Engineer: The target is a DUF4440 domain-containing protein from Sphingomonadales: MKAPAALLLVSAFALVGASPPMRFQPDPSSVIAAEIAFNRLAQAKGQWTAFRETSAEEAVLFVPQRVLAKEWLKKQADPPASVQWSPSIVYVSCDGRLAASTGNWKRPDGSVGYFTTIWQRDKKGAWKWIMDHGDTLASPREAPEYLTGKVATCKRRGPGEGPAVTAAPPPGRKGEAPPAPKDESLLWSADVAGDGSRHVTVRMWTGADYETVIDDRVGAPAS

The starting minibinder is: MSAEVNYKLLKKLVRVILSTSEDKEEIKEKLENAVKMIASDEEDYKELLEKAEKILKKLEAES

The predicted pose of the binder on its target:
């Protein structure tokens, strides 16, 4: 009688289970799709319901002070009709894990404005937003003729480092895991001043320097 | 049941997929993934995918 093949199957299964996590290919169309899906969910289920379902645990909003989105959103009832929006341009980091999107919105009362959303892939690879903000405008921003998606050039970190995505992480201290290399090809910041005004920027690595690709300034709220 | 994705926005999405993809297999993978993200259920997925594929054929014919 021949030996059963079960021993070979066990060995193959173990090898598959040891594979390291795959890198994300940068994909602007997935960010565009995430933004479309977010707006569509808001129309179907309600504005704040969509915001709750799509936010990361660490996500922030501004009222005008910075707040944890999950905590603030728990207190919000959905309005009868949602804001509507669509992306005009998206930017994706070299490692495909961070993105920014910006575009126009319109409220049911006819007021208009712009938004900027920062997206991050979670452990399962789904886009969740970590920051969302916008402001009212007198008239819609001039939309580009084409929806645009851009991928940042991969950035080499620090003196003497190889490409960030291919460099081995430096050894950690004894008893500590070494830190993972950071992708700095797409950077964002959101600063709120004492008067409640805010400044949100997104900067993209070009291969030689950073280009500011989003530069949002929101005035202080009226007293 | 679900909010409709307008034709102009879907066309813009397909155009980005075309301009950012290396080959036919990558286009197919990105298109199916994007429609799956947008769709609310299986019937909506089939309808949106059919619309997106028709747009793709038109854009390829224009190039």
């Amino acid at each position: 009688m021949k030996a059963p093949a079960a021993l070979l199957l066990v060995s193959a299964f173990a090898l598959v289970g040891a594979s390291p996590p795959m890198r994300f290919q940068p994909d602007p169309s997935s960010v565009i799709a995430a933004e479309i899906a977010f707006n569509r969910l808001a129309q179907a289920k309600g504005q704040w319901t969509a915001f709750r379902e799509t936010s990361a645990e660490e996500a922030v909003l501004f009222v005008p002070q910075r707040v944890l989105a999950k905590e603030w959103l728990k207190k919000q009832a959905d309005p009868p009709a949602s804001v509507q929006w669509s992306p005009s341009i998206v930017y994706v980091s070299c490692d495909g894990r961070l993105a920014a999107s910006t575009g126009n919105w319109k409220r049911p009362d006819g007021s208009v404005g712009y938004f900027t959303t920062i997206w991050q892939r979670d452990k399962k690879g789904a886009w969740k937003w970590i920051m969302d903000h916008g402001d009212t405008l007198a008239s819609p921003r001039e939309a580009p003729e084409y929806l645009t998606g851009k991928v940042a050039t991969c950035k080499r970190r620090g003196p003497g480092e190889g490409p960030a995505v291919t460099a081995a992480p430096p050894p950690g201290r004894k008893g500590e895991a070494p830190p993972a290399p950071k992708d700095e090809s797409l950077l964002w910041s959101a600063d709120v001043a004492g008067d409640g005004s805010r400044h949100v920027t997104v900067r993209m690595w070009t291969g030689a320097d950073y280009e500011t690709v989003i530069d949002d300034r929101v005035g202080a709220p009226a007293s | 049941m679900s909010a409709e994705v307008n034709y102009k926005l879907l066309k813009k999405l397909v155009r980005v997929i075309l301009s950012t993809s290396e080959d036919k297999e990558e286009i197919k993978e990105k298109l199916e993934n994007a429609v799956k993200m947008i769709a609310s259920d299986e019937e909506d997925y089939k309808e949106l995918l059919e619309k997106a594929e028709k747009i793709l054929k038109k854009l390829e014919a224009e190039s």

Where do they meet?

Analyst: Mainly along the target helix from Pro28 to Ala44. The binder's Val5, Leu9, Leu13, Val16, Met37 and Ile38 cover a stretch that includes target Ser29, Ile32, Ala33 and Ile36. Target Arg40 forms a salt bridge with binder Asp44 and hydrogen bonds with the backbone of binder Ala3 and Ile38. The binder's first helix also reaches a target loop at Tyr146 and Leu147. All structures and outcomes here are model predictions, so experiments might show something different.

Engineer: Take the best design so far as the parent. Rate binder Ile38 to Leu: helps, hurts, or neutral?

Analyst: It is predicted to hurt badly. In the second helix, Ile38 rests against target Ala33, Ile36 and Arg40. Leu keeps the first two and the backbone hydrogen bond, but trades side-chain packing on Arg40 for Ala37. The two are equal in size, so branching may matter, though this small shift hardly explains so large a loss.

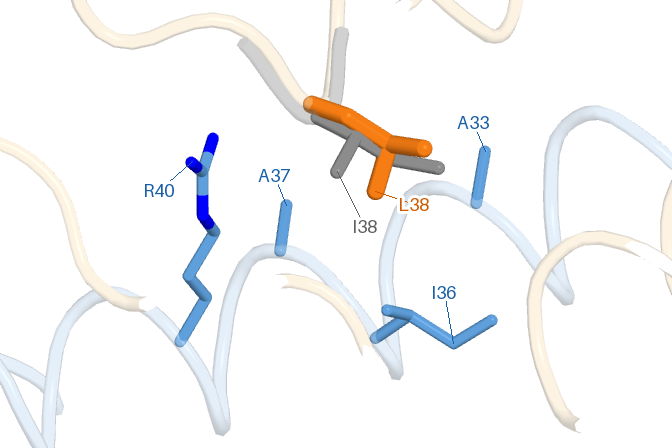
Ile38 to Leu beside target Ala33, Ile36, Ala37 and Arg40, with the old side chain gray, the new one orange and target residues blue. Throughout, dashed lines are the polar contacts of just the one model drawn; only those that persist from model to model count as bonds in the text.

Engineer: Does Leu13 to Tyr with Ala34 to Leu give the target a stronger partner than the parent?

Analyst: No, a much weaker one is predicted. Leu13, in the first helix, sits on target Ser29 and Ile32, while Ala34, in the second, grazes Ala33. The variant has no reliable placement. Both changes add bulk and could crowd the target helix, but neither can be singled out.

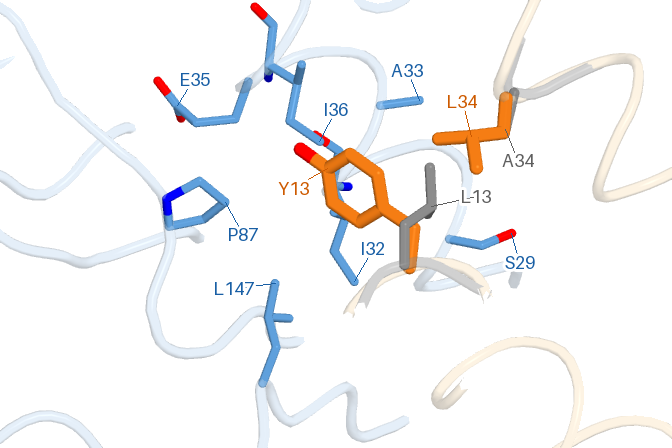
Leu13 to Tyr and Ala34 to Leu, overlaid on the parent's pose near target Ser29, Ile32, Ala33 and Ile36.

Engineer: What is the expected binding outcome of Leu13 to Phe alone?

Analyst: Probably greatly diminished binding. Phe retains target Ser29 and Ile32 and adds Ala33 and Ile36. However, binder Val16 and Ile17 lose Ser29, and binder Met37 loses Ser30. The ring seems to gain its contacts by prying its neighbours off the target.

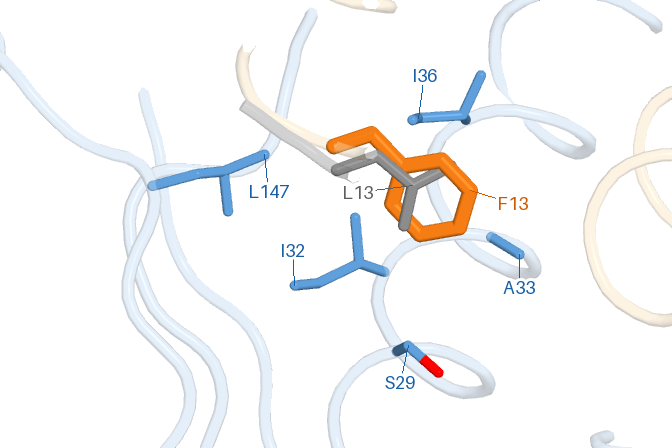
Leu13 to Phe among target Ser29, Ile32, Ala33, Ile36 and Leu147.

Engineer: How would you rate Lys30 to Thr?

Analyst: It hurts heavily in the prediction. Lys30 extends from the second helix to lie against target Asp27. Thr only brushes Asp27 and Ser29, and the binder shifts position. A long, positive side chain plausibly suits that acidic spot, although the parent shows no salt bridge there.

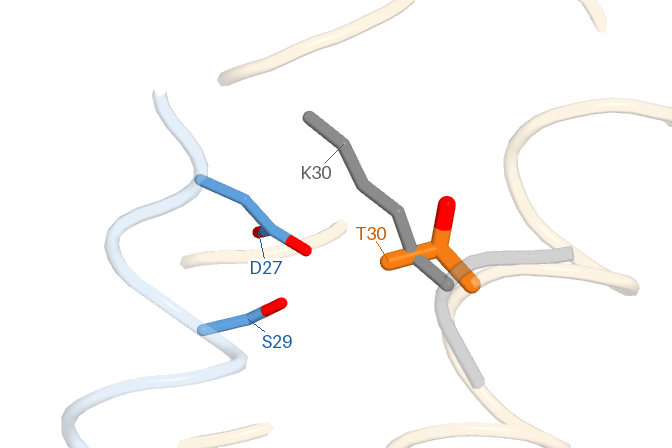
Lys30 to Thr near target Asp27 and Ser29.

Engineer: Does Arg15 to Leu with Asp44 to Ser make a stronger partner?

Analyst: No, the model gives a far weaker one. Arg15, in the first helix, leans on target Tyr146, and Asp44, in the third, pairs with Arg40. The variant's placement is uncertain. Ser cannot form that salt bridge, which is a plausible cause, but Leu15 may contribute too.

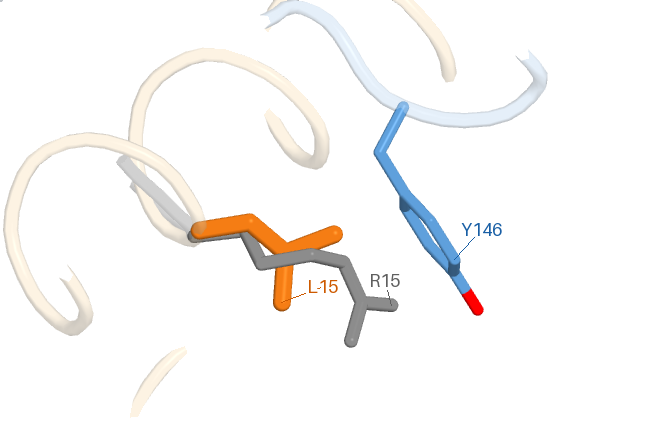
Arg15 to Leu beside target Tyr146.

Engineer: What should we expect from Leu13 to Glu with Leu48 to Asp?

Analyst: Probably much poorer binding. Leu48 lies in the third helix, just within reach of target Arg40, and Leu13 covers Ser29 and Ile32. No dependable pose emerges with the two acids. Burying a charge against Ile32 would be costly, and Asp tends to destabilize helices, so either change could be responsible.

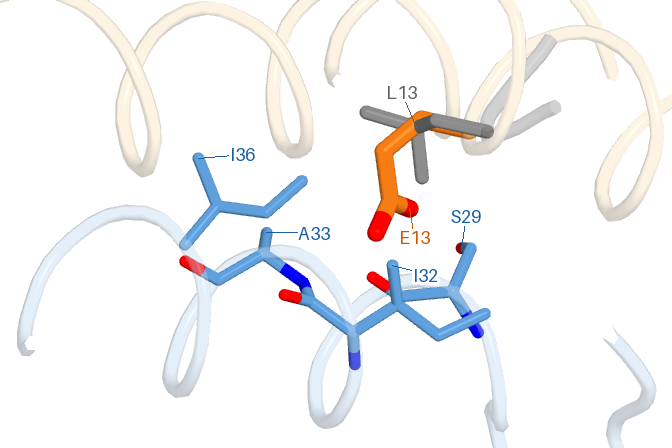
Leu13 to Glu, overlaid on the parent's pose near target Ser29, Ile32, Ala33 and Ile36.

Engineer: Does Ala39 to Gln help, hurt, or do neither?

Analyst: It is predicted to hurt severely. Ala39 sits in the loop after the second helix and hardly meets target Arg40, yet with Gln the model cannot settle on a placement. The contacts don't explain this. Perhaps the loop needs a small residue to keep neighbouring Ile38 in position.

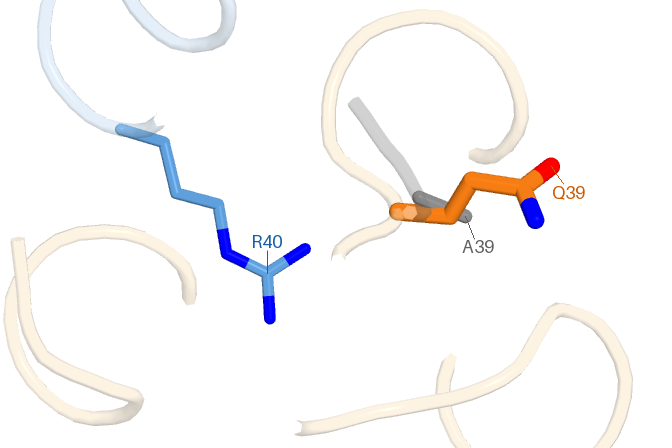
Ala39 to Gln, overlaid on the parent's pose beside target Arg40.

Engineer: Would Arg15 to Gln with Ala34 to Ser give a stronger partner?

Analyst: No, a roughly equivalent one is expected, so the parent stays. Gln15 lies on target Tyr146 as Arg did, suggesting that this contact needs no positive charge. Ser34 remains small, skimming Ser29 as well as Ala33.

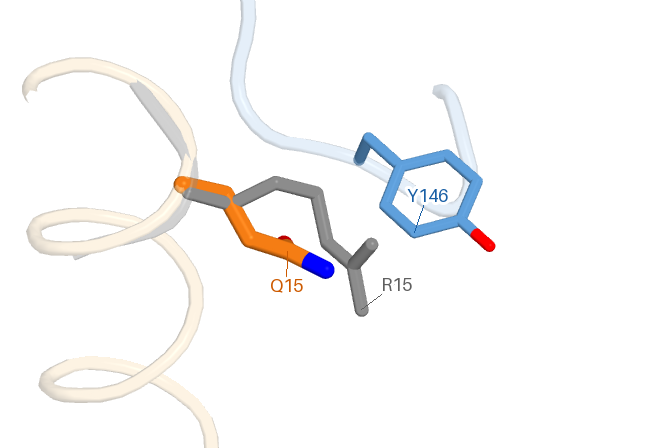
Arg15 to Gln beside target Tyr146.

Engineer: What is the expected outcome of Lys30 to Tyr?

Analyst: Probably sharply diminished binding. Tyr forms a hydrogen bond to target Gln25, and binder Val16 picks up Pro28, but the contact with Asp27 disappears. Thr and Tyr both give up the positive charge and the packing on Asp27, so those may matter more than a new hydrogen bond.

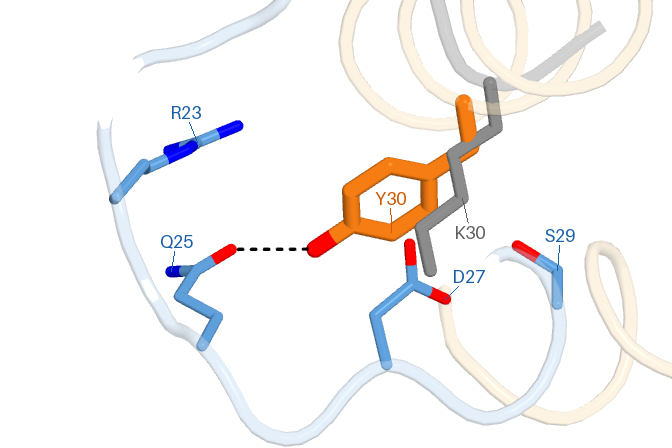
Lys30 to Tyr near target Arg23, Gln25, Asp27 and Ser29.

Engineer: What is your rating for Leu48 to Tyr?

Analyst: It helps, by prediction, and this variant becomes the parent. Like Leu, Tyr makes only glancing contact with target Arg40, so the contacts leave the gain unexplained. An aromatic ring can interact favorably with arginine's charged group, or it might steady the binder's own helices.

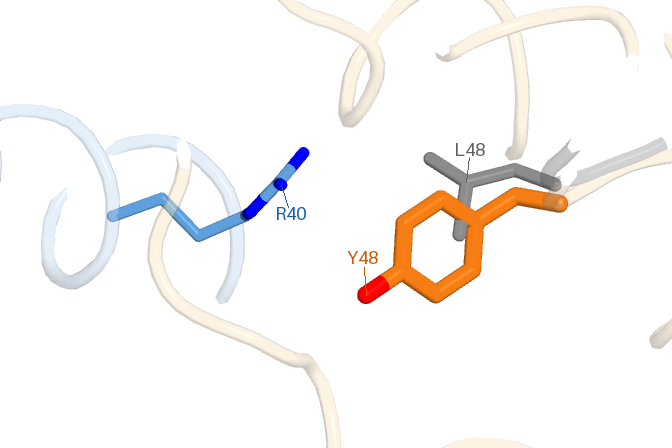
Leu48 to Tyr beside target Arg40.

Engineer: Does Ala3 to Glu with Tyr48 to Lys give a stronger partner than this parent?

Analyst: No, a far weaker one is predicted. Ala3, in the binder's opening loop, touches target Gln43 and bonds to Arg40 through its backbone, while Tyr48 borders Arg40. The variant has no trustworthy pose. Lys could repel Arg40 and Glu could disturb the loop, but their effects can't be separated.

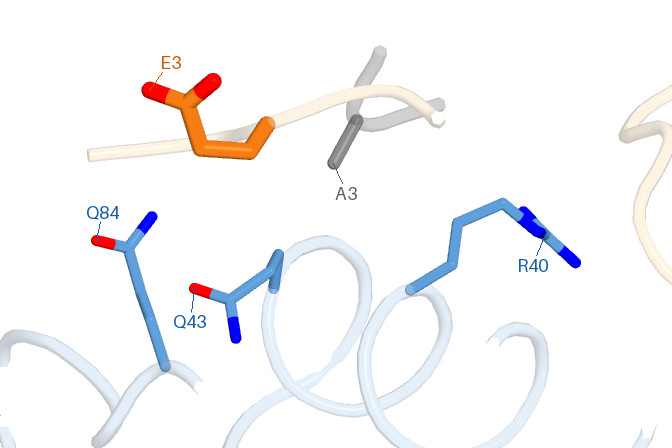
Ala3 to Glu near target Arg40, Gln43 and Gln84.

Engineer: What binding do you expect from Ala3 to Val with Lys12 to Gln?

Analyst: Probably improved binding, and both changes are carried forward. Val3 keeps the backbone hydrogen bond and the contact with target Gln43, and adds packing against Arg40 and Ala44. In the first helix, Lys12 simply rests on target Leu147, whereas Gln also meets Tyr146 and hydrogen bonds to the Leu147 backbone. Extra nonpolar surface and a partner for an exposed backbone group are both plausible benefits, though neither is isolated.

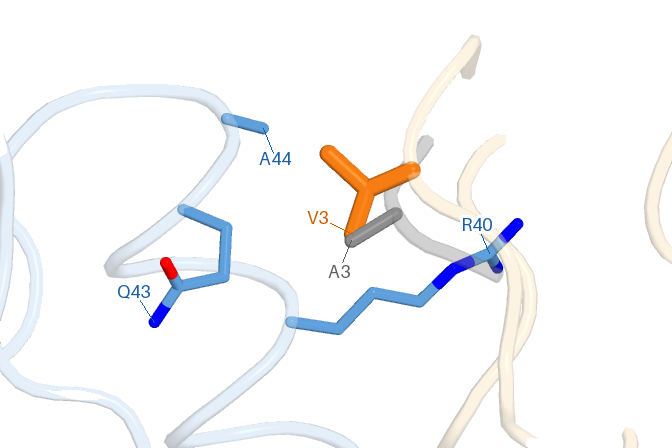
Ala3 to Val beside target Arg40, Gln43 and Ala44.

Engineer: Rate Glu29 to Asp with Asn33 to Gly.

Analyst: About neutral in the prediction, so neither is kept. Both lie in the binder's second helix. Position 29 has no lasting target contact as Glu or Asp, and Gly33 gives up only Asn's faint touch on target Ser30. There seems to be little at the interface to lose.

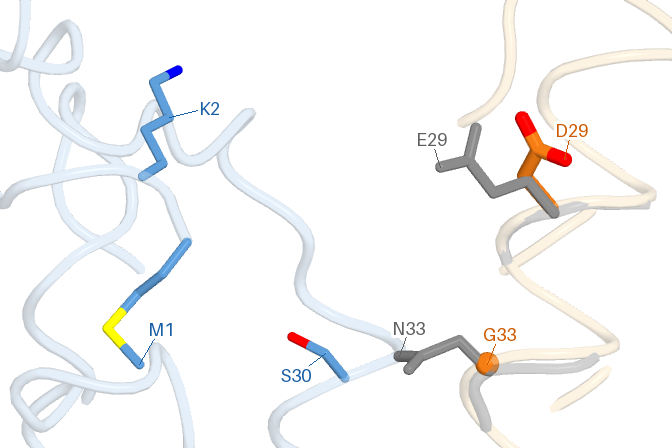
Asn33 to Gly and Glu29 to Asp, shown with target Met1, Lys2 and Ser30.

Engineer: Does Gln12 to His with Ile17 to Val yield a stronger partner?

Analyst: No, a weaker one is predicted. His still lies against target Tyr146 and Leu147 but lacks the backbone hydrogen bond. In the same helix, the shorter Val17 scarcely reaches target Ser29, where Ile packs. Binder Val16 and Thr20 gain Pro28, while Val3 loses its packing on Arg40. The new contacts apparently don't compensate, and either change could be the cause.

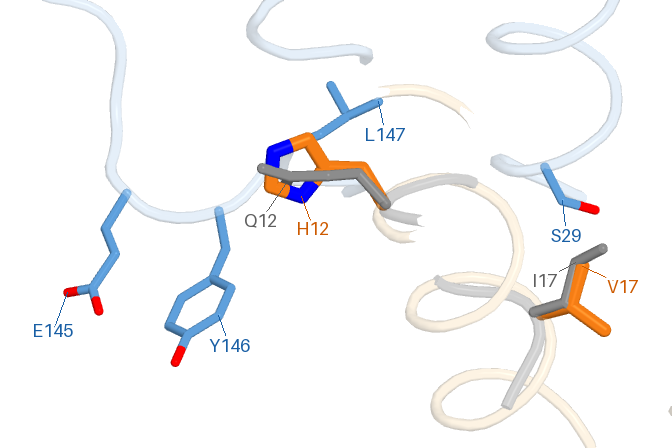
Gln12 to His and Ile17 to Val near target Ser29, Glu145, Tyr146 and Leu147.

Engineer: What is the expected outcome of Gln12 to Glu with Ala34 to Ser?

Analyst: Probably unchanged binding, and the parent stays. Glu loses target Tyr146 but retains both the packing on Leu147 and the hydrogen bond to its backbone. Ser34 again just grazes Ser29 and Ala33. Together with the His variant, this hints that the hydrogen bond counts for more than touching Tyr146.

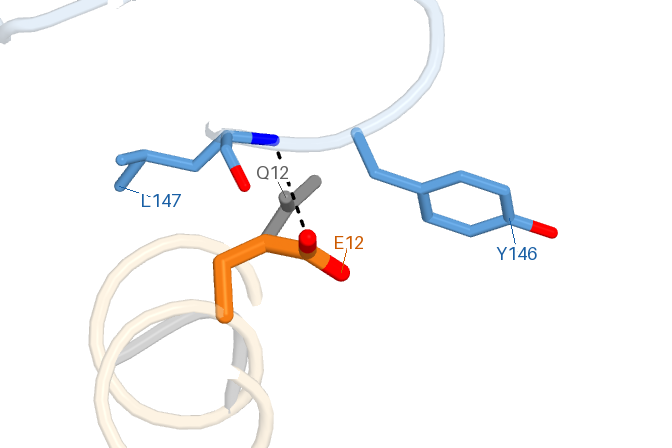
Gln12 to Glu beside target Tyr146 and Leu147, with the parent overlaid on the variant's pose.

Engineer: Which design comes out best overall?

Analyst: The one carrying Leu48 to Tyr, Ala3 to Val and Lys12 to Gln. It is predicted to bind better than the start, with a confidently modelled interface in which Tyr48 now packs against target Arg40. Its sequence is: MSVEVNYKLLKQLVRVILSTSEDKEEIKEKLENAVKMIASDEEDYKEYLEKAEKILKKLEAES

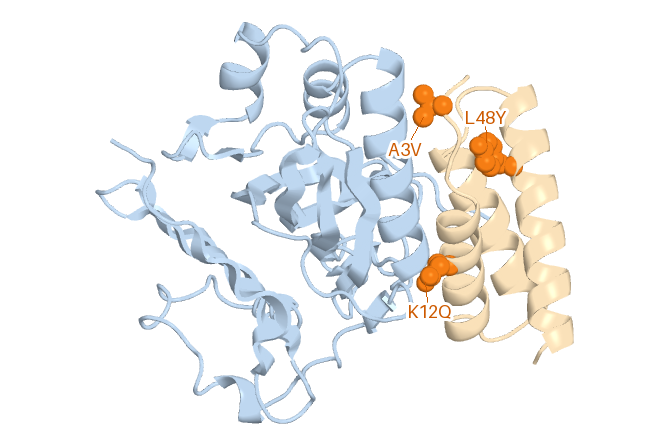
The whole final complex, with the target pale blue, the binder pale orange and side chains that differ from the start as orange spheres.

Engineer: So what does this target want from a binder?

Analyst: The predictions favor closely fitted aliphatic side chains along the target helix from Ser29 to Ile36, especially binder Leu13 and Ile38, alongside Val5, Leu9, Val16, Ile17 and Met37. They favor surrounding target Arg40 with backbone hydrogen bonds from binder positions 3 and 38, the acidic Asp44 and the aromatic Tyr48. Binder Lys30 suits target Asp27. Val3 together with Gln12 is favored, and Gln or Glu at 12 can bond to the target's Leu147 backbone.

Binder positions 29 and 33 appear tolerant, as do Gln at 15 and Ser at 34. The predictions argue against a ring at 13, Leu at 38, Gln at 39, and Thr or Tyr at 30. On evidence from paired changes only, they also discourage a charge at 13, losing Asp44, and Lys at 48.